# A nanobody at the strand and helix of a DUF960 protein

The starting design was a 116-residue nanobody (VHH), modelled against a short strand, an adjoining loop and a helical surface of a DUF960 domain-containing protein from Mycoplasmatota. All structures and binding effects described here were computed, and none was tested by experiment.

Target sequence: MMKHKCTFSRSTRYLTRGISETVPLEIQIFMWSEIDKVVVAEQVDYLQVFEFKVKENHIEIEHRQEDPAYKKVHKVKKLNDYISLDQIKVFVIDDIDHSTMLLSSEY

Starting design: EVQLVESGGGLVQAGGSLRLFCAASGFTFSSYLMAWLRQAPGKRREWVALILDDGTRLYADSVKDRFTISRDNAKNTVSLQMNSLKPEDTAIYFCARGDWLDFDLWGQGTQVTVSS

Modelled complex:
Amino acid sequence: MMKHKCTFSRSTRYLTRGISETVPLEIQIFMWSEIDKVVVAEQVDYLQVFEFKVKENHIEIEHRQEDPAYKKVHKVKKLNDYISLDQIKVFVIDDIDHSTMLLSSEY
Amino acid sequence: EVQLVESGGGLVQAGGSLRLFCAASGFTFSSYLMAWLRQAPGKRREWVALILDDGTRLYADSVKDRFTISRDNAKNTVSLQMNSLKPEDTAIYFCARGDWLDFDLWGQGTQVTVSS
């Protein structure tokens, strides 16, 4: 299988209704900004994965990709609106001329 | 005074195009993210397109390949080019200003009606 060039272009980013209804806007912007950092480093996979775990005093947002291997866990202040994020997994997929953020349940 | 004023709405046949404009006044326009949202009769307001202060654009999947958001910081305007319009796009379209938390300023809206 041939690996395509991954750009995650800032001008052609899409998100599903599931994302817009489930994920607060500031968290969506945060996820895109973390992808931007990986793209700037030129070590980016077409599939970006974000996984959420709600803890007592914070939420953990794990950002990972497979090739090259990368994982970073962010701790973010917990707000009441964030409780619904627990155990949710988000995919962001680059498809050459656009990219889409979606819930894993929508894949 | 701080305000947003939309224009460019109207009646158009399915498959047609419209361009909406939003004029901003009374605030430092270039520092804010700007958005277009829409509300169809009997439905909740949904966002359609968003453009950050750095030019990053986000779109609802439902308008993929059909709508383009743009901003002109010199003229304090944001626009929405809508191509290949469908009856499902019929709604009141609102321009909104946001910071990283939420949308805090809205226009009165402009009606877009797409006939089949």
């Amino acid at each position: 299988m041939m690996k395509h060039k991954c750009t995650f272009s800032r001008s052609t980013r899409y998100l599903t209704r599931g994302i817009s209804e489930t994920v607060p806007l500031e968290i969506q912007i945060f996820m895109w900004s973390e992808i931007d950092k990986v793209v700037v480093a030129e070590q980016v996979d077409y599939l970006q994965v974000f996984e959420f775990k709600v803890k007592e005093n914070h939420i953990e947002i794990e950002h990972r990709q497979e090739d090259p291997a990368y994982k970073k866990v962010h701790k973010v202040k917990k707000l009441n609106d964030y409780i619904s994020l627990d155990q949710i997994k988000v995919f962001v997929i680059d498809d050459i001329d656009h990219s889409t953020m979606l819930l894993s349940s929508e894949y | 005074e701080v305000q947003l004023v939309e224009s460019g709405g109207g009646l158009v046949q399915a498959g047609g195009s419209l361009r909406l404009f939003c004029a901003a006044s009374g605030f430092t326009f270039s520092s804010y993210l700007m958005a277009w949202l829409r509300q169809a009769p009997g439905k909740r307001r949904e966002w359609v397109a968003l453009i950050l202060d750095d030019g990053t654009r986000l779109y609802a999947d439902s308008v993929k390949d059909r709508f383009t958001i743009s901003r002109d910081n010199a003229k304090n305007t944001v626009s929405l080019q809508m191509n290949s319009l469908k009856p499902e796009d019929t709604a009141i379209y609102f321009c909104a200003r946001g910071d990283w938390l939420d949308f805090d300023l809205w226009g009165q809206g402009t009606q877009v009606t797409v006939s089949s």

Residues are numbered sequentially along each chain, without an antibody numbering scheme. The binder's Arg57, Tyr59 and Asp61, in and just after CDR2, formed backbone hydrogen bonds along the target from Arg10 to Leu15. Binder Asp54 made a salt bridge with target Arg10, and binder Leu58 rested against target Arg13 and Trp32. From CDR3, Trp100 and Phe103 reached the target's helical Glu26 and Leu25, while framework residues Glu46, Trp47 and Lys64 extended the interface.

Each trial altered the best design so far, called the parent sequence, and was judged against it.

## CDR2 and the neighbouring loops

In trial 1, Arg57Lys + Trp100His improved predicted binding. Lys57 kept the backbone hydrogen bond to target Arg10 and the contact with Ser11, as well as the positive charge. In CDR3, Trp100 had lain against target Glu26, which the smaller histidine only grazed. These contacts did not explain the gain, and neither replacement could be credited alone. Both entered the parent sequence.

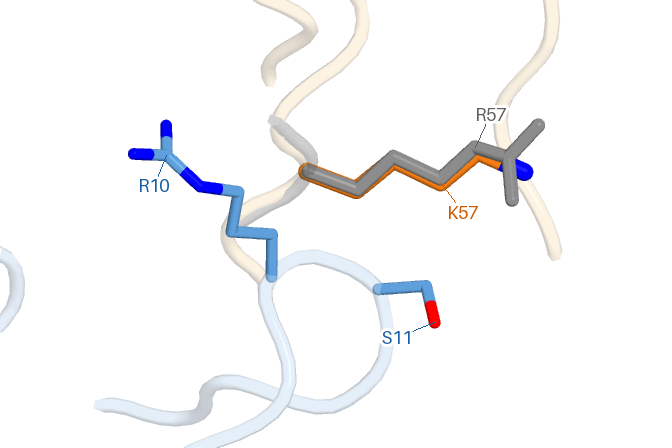
Binder Arg57Lys beside target Arg10 and Ser11, with the old side chain in gray, the new one in orange and target residues in blue. These views use one predicted model apiece and draw its polar contacts as dashes; a bond that most other predictions lack is treated as absent in the text.

With Leu33Thr + Leu58Glu in trial 2, binding was expected to fall sharply relative to the parent sequence. Leu33 in CDR1 had only brushed target Ile29, whereas Leu58 had sat against target Arg13 and Trp32. The variant could not be placed reliably, so its contacts were unknown. Putting a charge against tryptophan's nonpolar ring may have been costly, even with an arginine nearby, but the pair left the cause open.

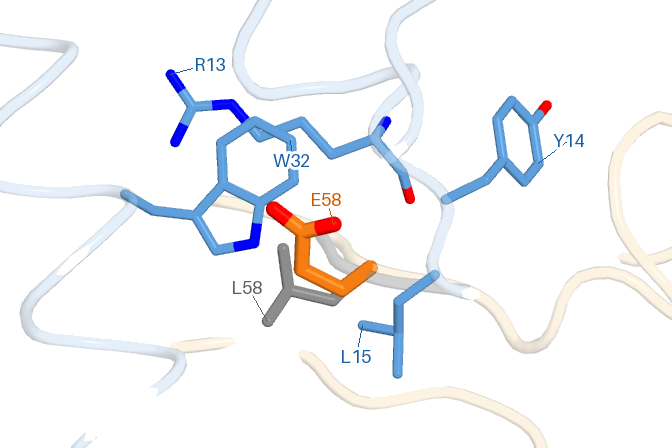
Binder Leu58Glu, overlaid on the parent's pose, with target Arg13, Tyr14, Leu15 and Trp32.

Swapping in Thr56Tyr + Lys57Gln in trial 3 gave a much weaker predicted binder. Thr56 had touched and hydrogen-bonded to target Arg10, next to the backbone bond from Lys57. No dependable bound arrangement emerged for the variant. The bulky tyrosine might have crowded the target loop, or the loss of lysine's charge might have mattered.

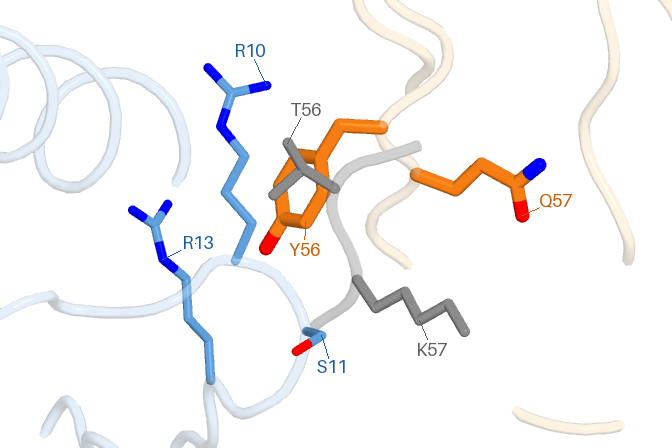
Binder Thr56Tyr + Lys57Gln near target Arg10, Ser11 and Arg13.

For the Leu52Glu + Tyr59Leu variant of trial 4, the interface was predicted to bind far worse. Leu52 in CDR2 had made slight contact with target Ile29. Tyr59 had paired its backbone with target Arg13 and Leu15 while leaning on Tyr14. The variant's position was uncertain, and either a charge near isoleucine or the loss of an aromatic ring could have been responsible.

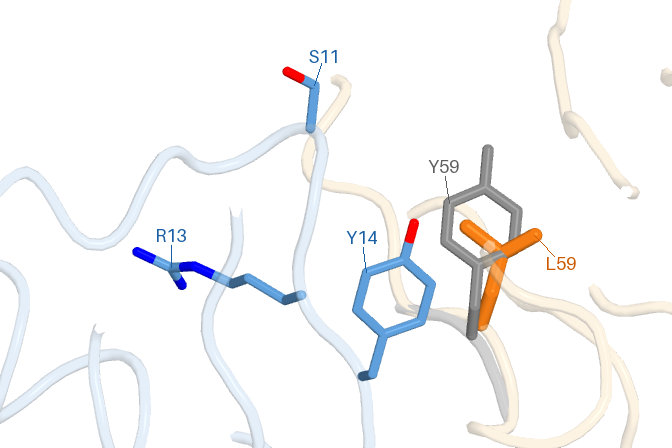
Binder Tyr59Leu, overlaid on the parent's pose, with target Ser11, Arg13 and Tyr14.

## The target's Arg10 loop and adjoining strand

Carrying Thr56Ala in trial 5, the binder formed a stronger modelled interaction than the parent sequence did. Alanine gave up threonine's hydrogen bond to target Arg10 but still nestled against that residue. Elsewhere, binder Asp61 gained contact with target Thr16, and binder His100 gained a backbone hydrogen bond with target Glu26. A hydroxyl must shed water to bond across an interface, so this one may have cost more than it returned. Ala56 was carried forward.

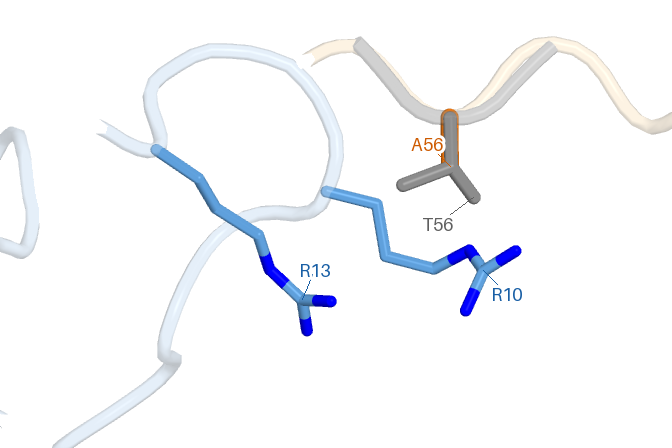
Binder Thr56Ala beside target Arg10 and Arg13.

For the binder carrying Tyr59Arg in trial 6, computed association was strongly disfavored relative to the parent sequence. Tyrosine had bonded to the target strand and lain against its Tyr14, but the arginine variant had no trustworthy placement. Arginine can make the same backbone bonds, so the loss suggested that the side chain mattered too, perhaps because an aromatic ring steadied the pairing better than a flexible, charged chain.

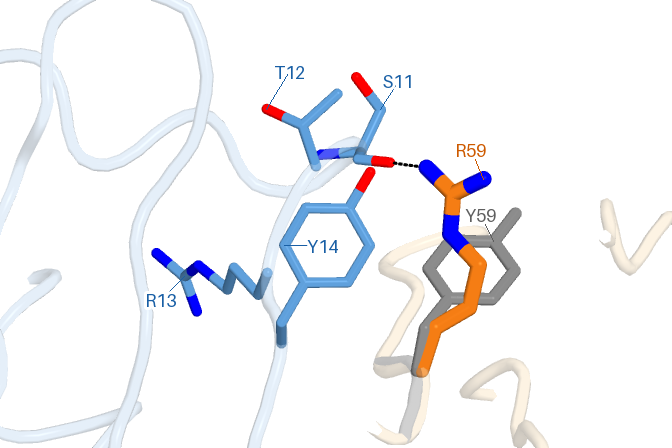
Binder Tyr59Arg with target Ser11, Thr12, Arg13 and Tyr14.

In trial 7, Ala56Thr + His100Tyr greatly weakened predicted binding. Threonine recovered its hydrogen bond to target Arg10, while binder Asp61 lost contact with target Thr16. Tyr100 lay against target Ile29 and lacked histidine's backbone bond to Glu26. Undoing trial 5 probably accounted for part of the loss, and the larger ring in CDR3 may have added to it.

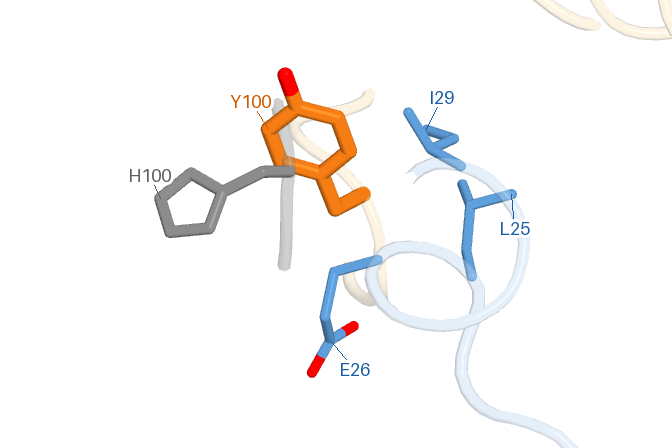
Binder His100Tyr with target Leu25, Glu26 and Ile29.

Once Asp54Asn + Lys57Arg was introduced in trial 8, binding was expected to drop far below that of the parent sequence. Both original residues had engaged target Arg10, Asp54 through a salt bridge and Lys57 through its backbone. The new contacts could not be established. Asparagine resembles aspartate in shape but lacks its charge, making the salt bridge a plausible suspect, although Arg57 could also have contributed.

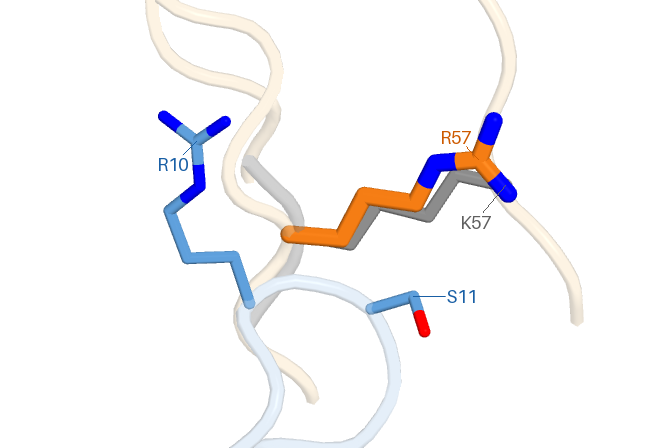
Binder Lys57Arg beside target Arg10 and Ser11.

## The target helix from Leu25 to Trp32

Swapping in Leu58Lys in trial 9 left a far weaker binder by prediction. In this parent, Leu58 had fitted among target Arg13, Leu15 and Trp32, where strand and helix met. The lysine variant did not settle convincingly on the target. Together with the earlier glutamate variant, this suggested that the site suited a hydrophobic side chain better than a charge of either sign.

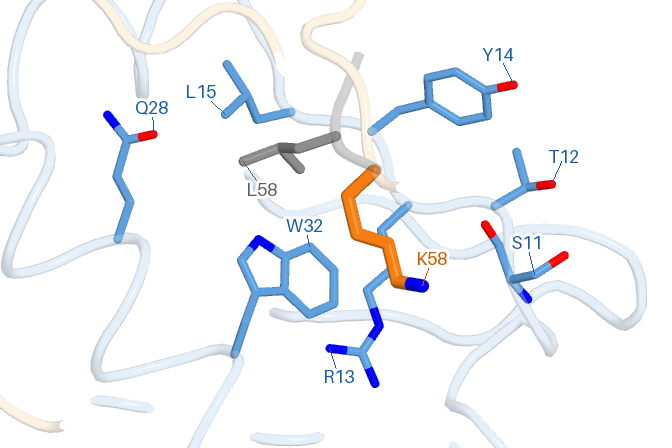
Binder Leu58Lys with target residues including Arg13, Leu15, Gln28 and Trp32.

For the Leu52Asn variant of trial 10, the modelled interface bound much worse. Leu52 by then rested fully against target Ile29, and no reliable complex was obtained with asparagine. The two side chains are similar in size, so the likely problem was polarity beside a hydrophobic helix residue. That reading also fitted the glutamate tried here in trial 4.

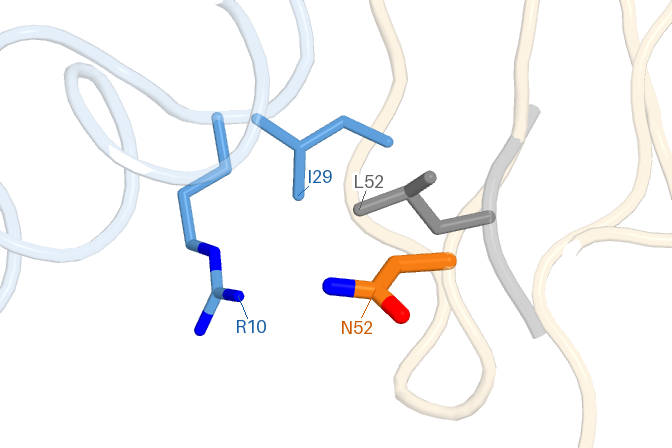
Binder Leu52Asn with target Arg10 and Ile29.

Carrying Leu50Ile + Leu101Gly in trial 11, the binder formed an interaction predicted to be stronger than that of the parent sequence. Ile50 in CDR2 preserved leucine's contact with target Leu25. In CDR3, Leu101 had pressed against target Glu26, whereas glycine only skimmed Leu25 and Glu26, and binder His100 lost its backbone bond to Glu26. The contacts offered no clear reason for the gain. Removing a greasy side chain from beside a charge may have helped, as may isoleucine's different branching. Both replacements were kept.

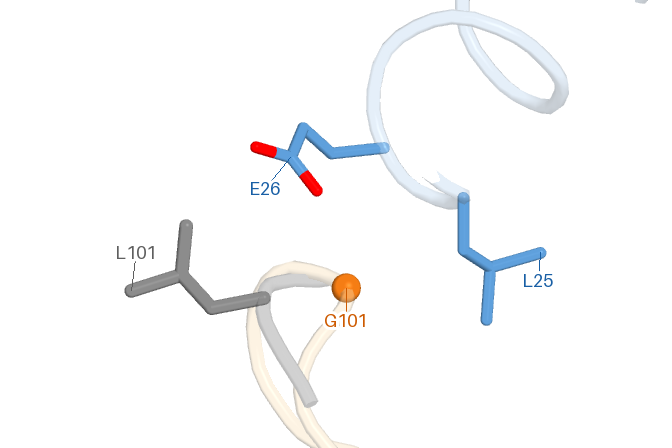
Binder Leu101Gly beside target Leu25 and Glu26.

## Around target Arg10 and Glu26

For the binder carrying Ala56Ser in trial 12, predicted association was disfavored relative to the parent sequence. Serine touched target Arg10 as alanine had, without gaining a hydrogen bond. Alanine had now outperformed both serine and threonine, which suggested that a small nonpolar group suited this spot better than one bearing a hydroxyl.

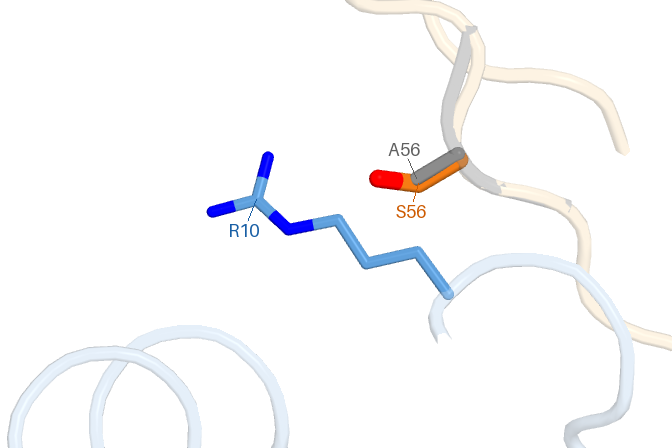
Binder Ala56Ser beside target Arg10.

In trial 13, Lys57Asp + Gly101Asp severely weakened computed binding. Lys57 had lain along target Arg10 and Ser11, and Gly101 had scarcely reached target Leu25 and Glu26. The variant's binding position remained unresolved. Asp101 might have been repelled by the target's Glu26, but that effect could not be separated from the charge reversal at binder position 57.

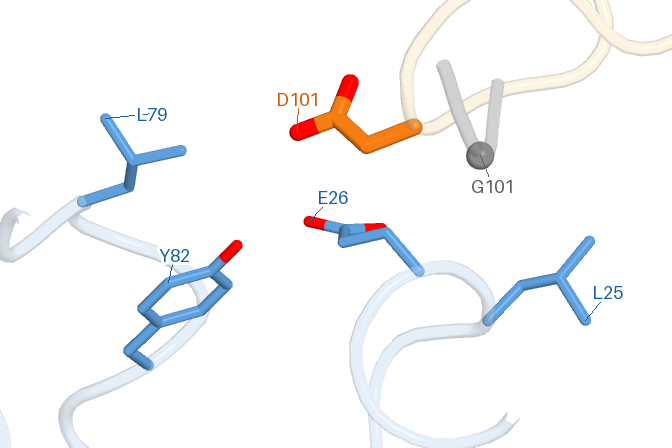
Binder Gly101Asp, overlaid on the parent's pose, with target Leu25, Glu26, Leu79 and Tyr82.

With Ile50Leu + Asp54Trp in trial 14, binding was expected to decrease steeply from that of the parent sequence. Ile50 had contacted target Leu25, and Asp54 had paired with target Arg10, but the variant yielded no credible arrangement. Earlier parents had accommodated Leu50, so the bulky, uncharged tryptophan seemed the likelier cause, though it was not tested alone.

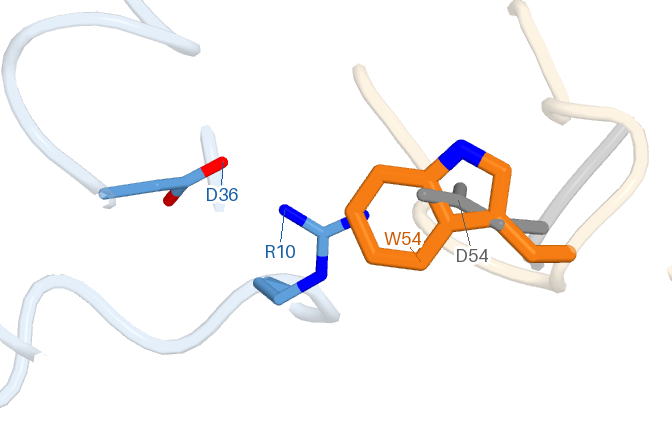
Binder Asp54Trp, overlaid on the parent's pose, with target Arg10 and Asp36.

Swapping in Lys57Arg + His100Trp in trial 15 produced a much weaker predicted binder. Arg57 retained the backbone bond to target Arg10 and the contact with Ser11, and Trp100 met target Glu26 more fully than histidine had. The contacts again failed to explain the result, but this reversal agreed with trial 1: lysine and histidine were the preferred pair in both backgrounds.

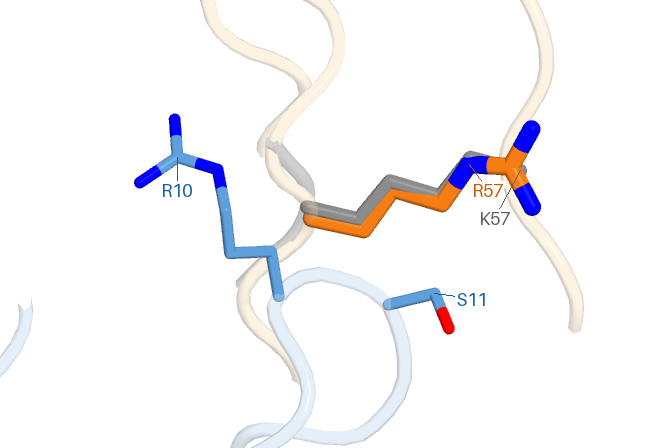
Binder Lys57Arg with target Arg10 and Ser11.

For the Asp54Glu variant of trial 16, the interface was computed to bind far worse. Aspartate had formed the salt bridge with target Arg10, while the glutamate variant could not be positioned with confidence. Glutamate keeps the charge and adds just one methylene group. Alongside the asparagine and tryptophan variants, this suggested that the position depended on reach as well as charge.

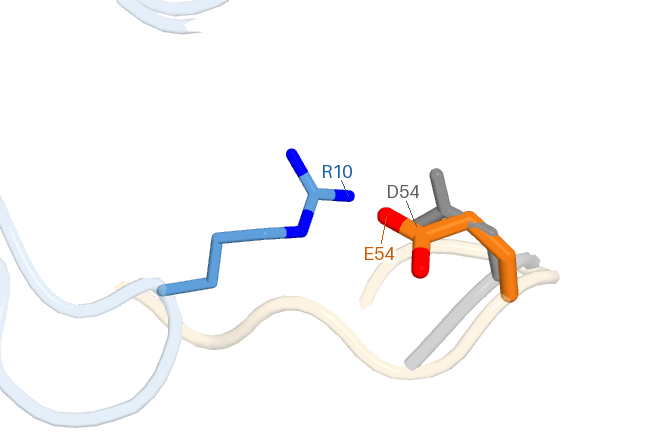
Binder Asp54Glu, overlaid on the parent's pose, with target Arg10.

Carrying Lys57Trp + Leu58Phe in trial 17, the binder formed a far weaker predicted interaction than the parent sequence did. Lys57 had followed the target's Arg10 loop, and Leu58 had tucked against target Arg13 and Trp32. The variant's contacts could not be read reliably. Phenylalanine is still hydrophobic, so shape or crowding by the adjacent rings may have been the difficulty, with neither replacement singled out.

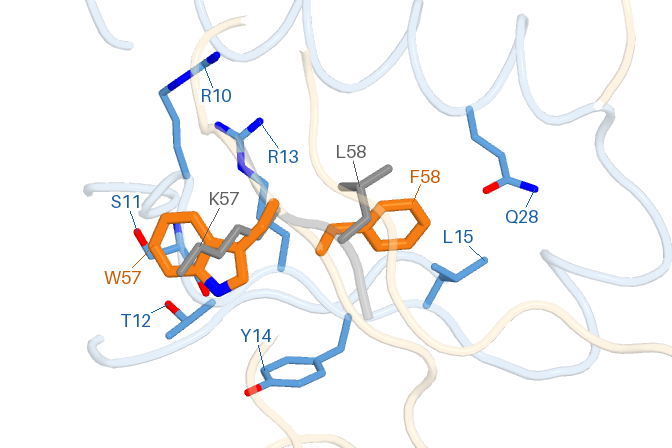
Binder Lys57Trp + Leu58Phe, overlaid on the parent's pose, with target Arg10 through Leu15 and Gln28.

## The interface as a whole

The best design was the one from trial 11, which carried Leu50Ile + Thr56Ala + Arg57Lys + Trp100His + Leu101Gly. It was predicted to bind far better than the starting design, and its interface was modelled with confidence.

Final design: EVQLVESGGGLVQAGGSLRLFCAASGFTFSSYLMAWLRQAPGKRREWVAIILDDGAKLYADSVKDRFTISRDNAKNTVSLQMNSLKPEDTAIYFCARGDHGDFDLWGQGTQVTVSS

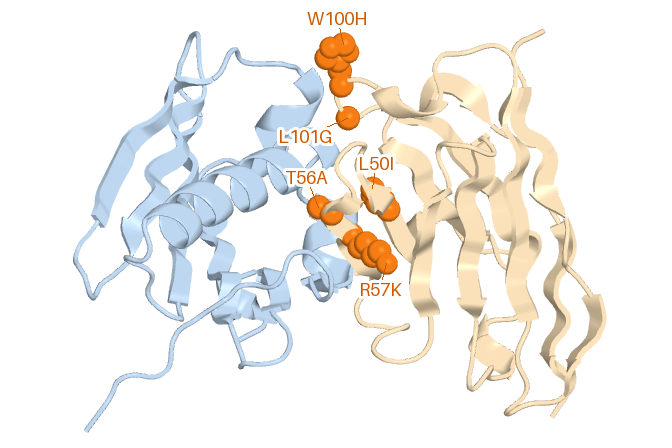
The final complex, with the target in pale blue, the binder in pale orange and the side chains that differ from the start as orange spheres.

The predictions favored a binder whose backbone at positions 57, 59 and 61 paired with the target from Arg10 to Leu15. Around that pairing, they favored the short, acidic Asp54 and the small, nonpolar Ala56 at target Arg10, the aliphatic Leu58 against target Arg13 and Trp32, and the aromatic Tyr59 against target Tyr14. On the helix, they favored hydrophobic Leu52 near target Ile29, while binder Ile50 and Phe103 covered target Leu25. Binder Trp47 met target Leu15, and binder Lys64 met target Tyr14 and His98, though these two, like Asp61 and Phe103, were never varied.

In the binder, Lys57 with His100, and Ile50 with Gly101, were supported only as pairs, and hinted that smaller CDR3 side chains suited the surface near target Glu26. The predictions argued against polar or charged replacements for binder Leu52 and Leu58, losing the ring at 59, enlarging Ala56, and even a conservative change to Asp54.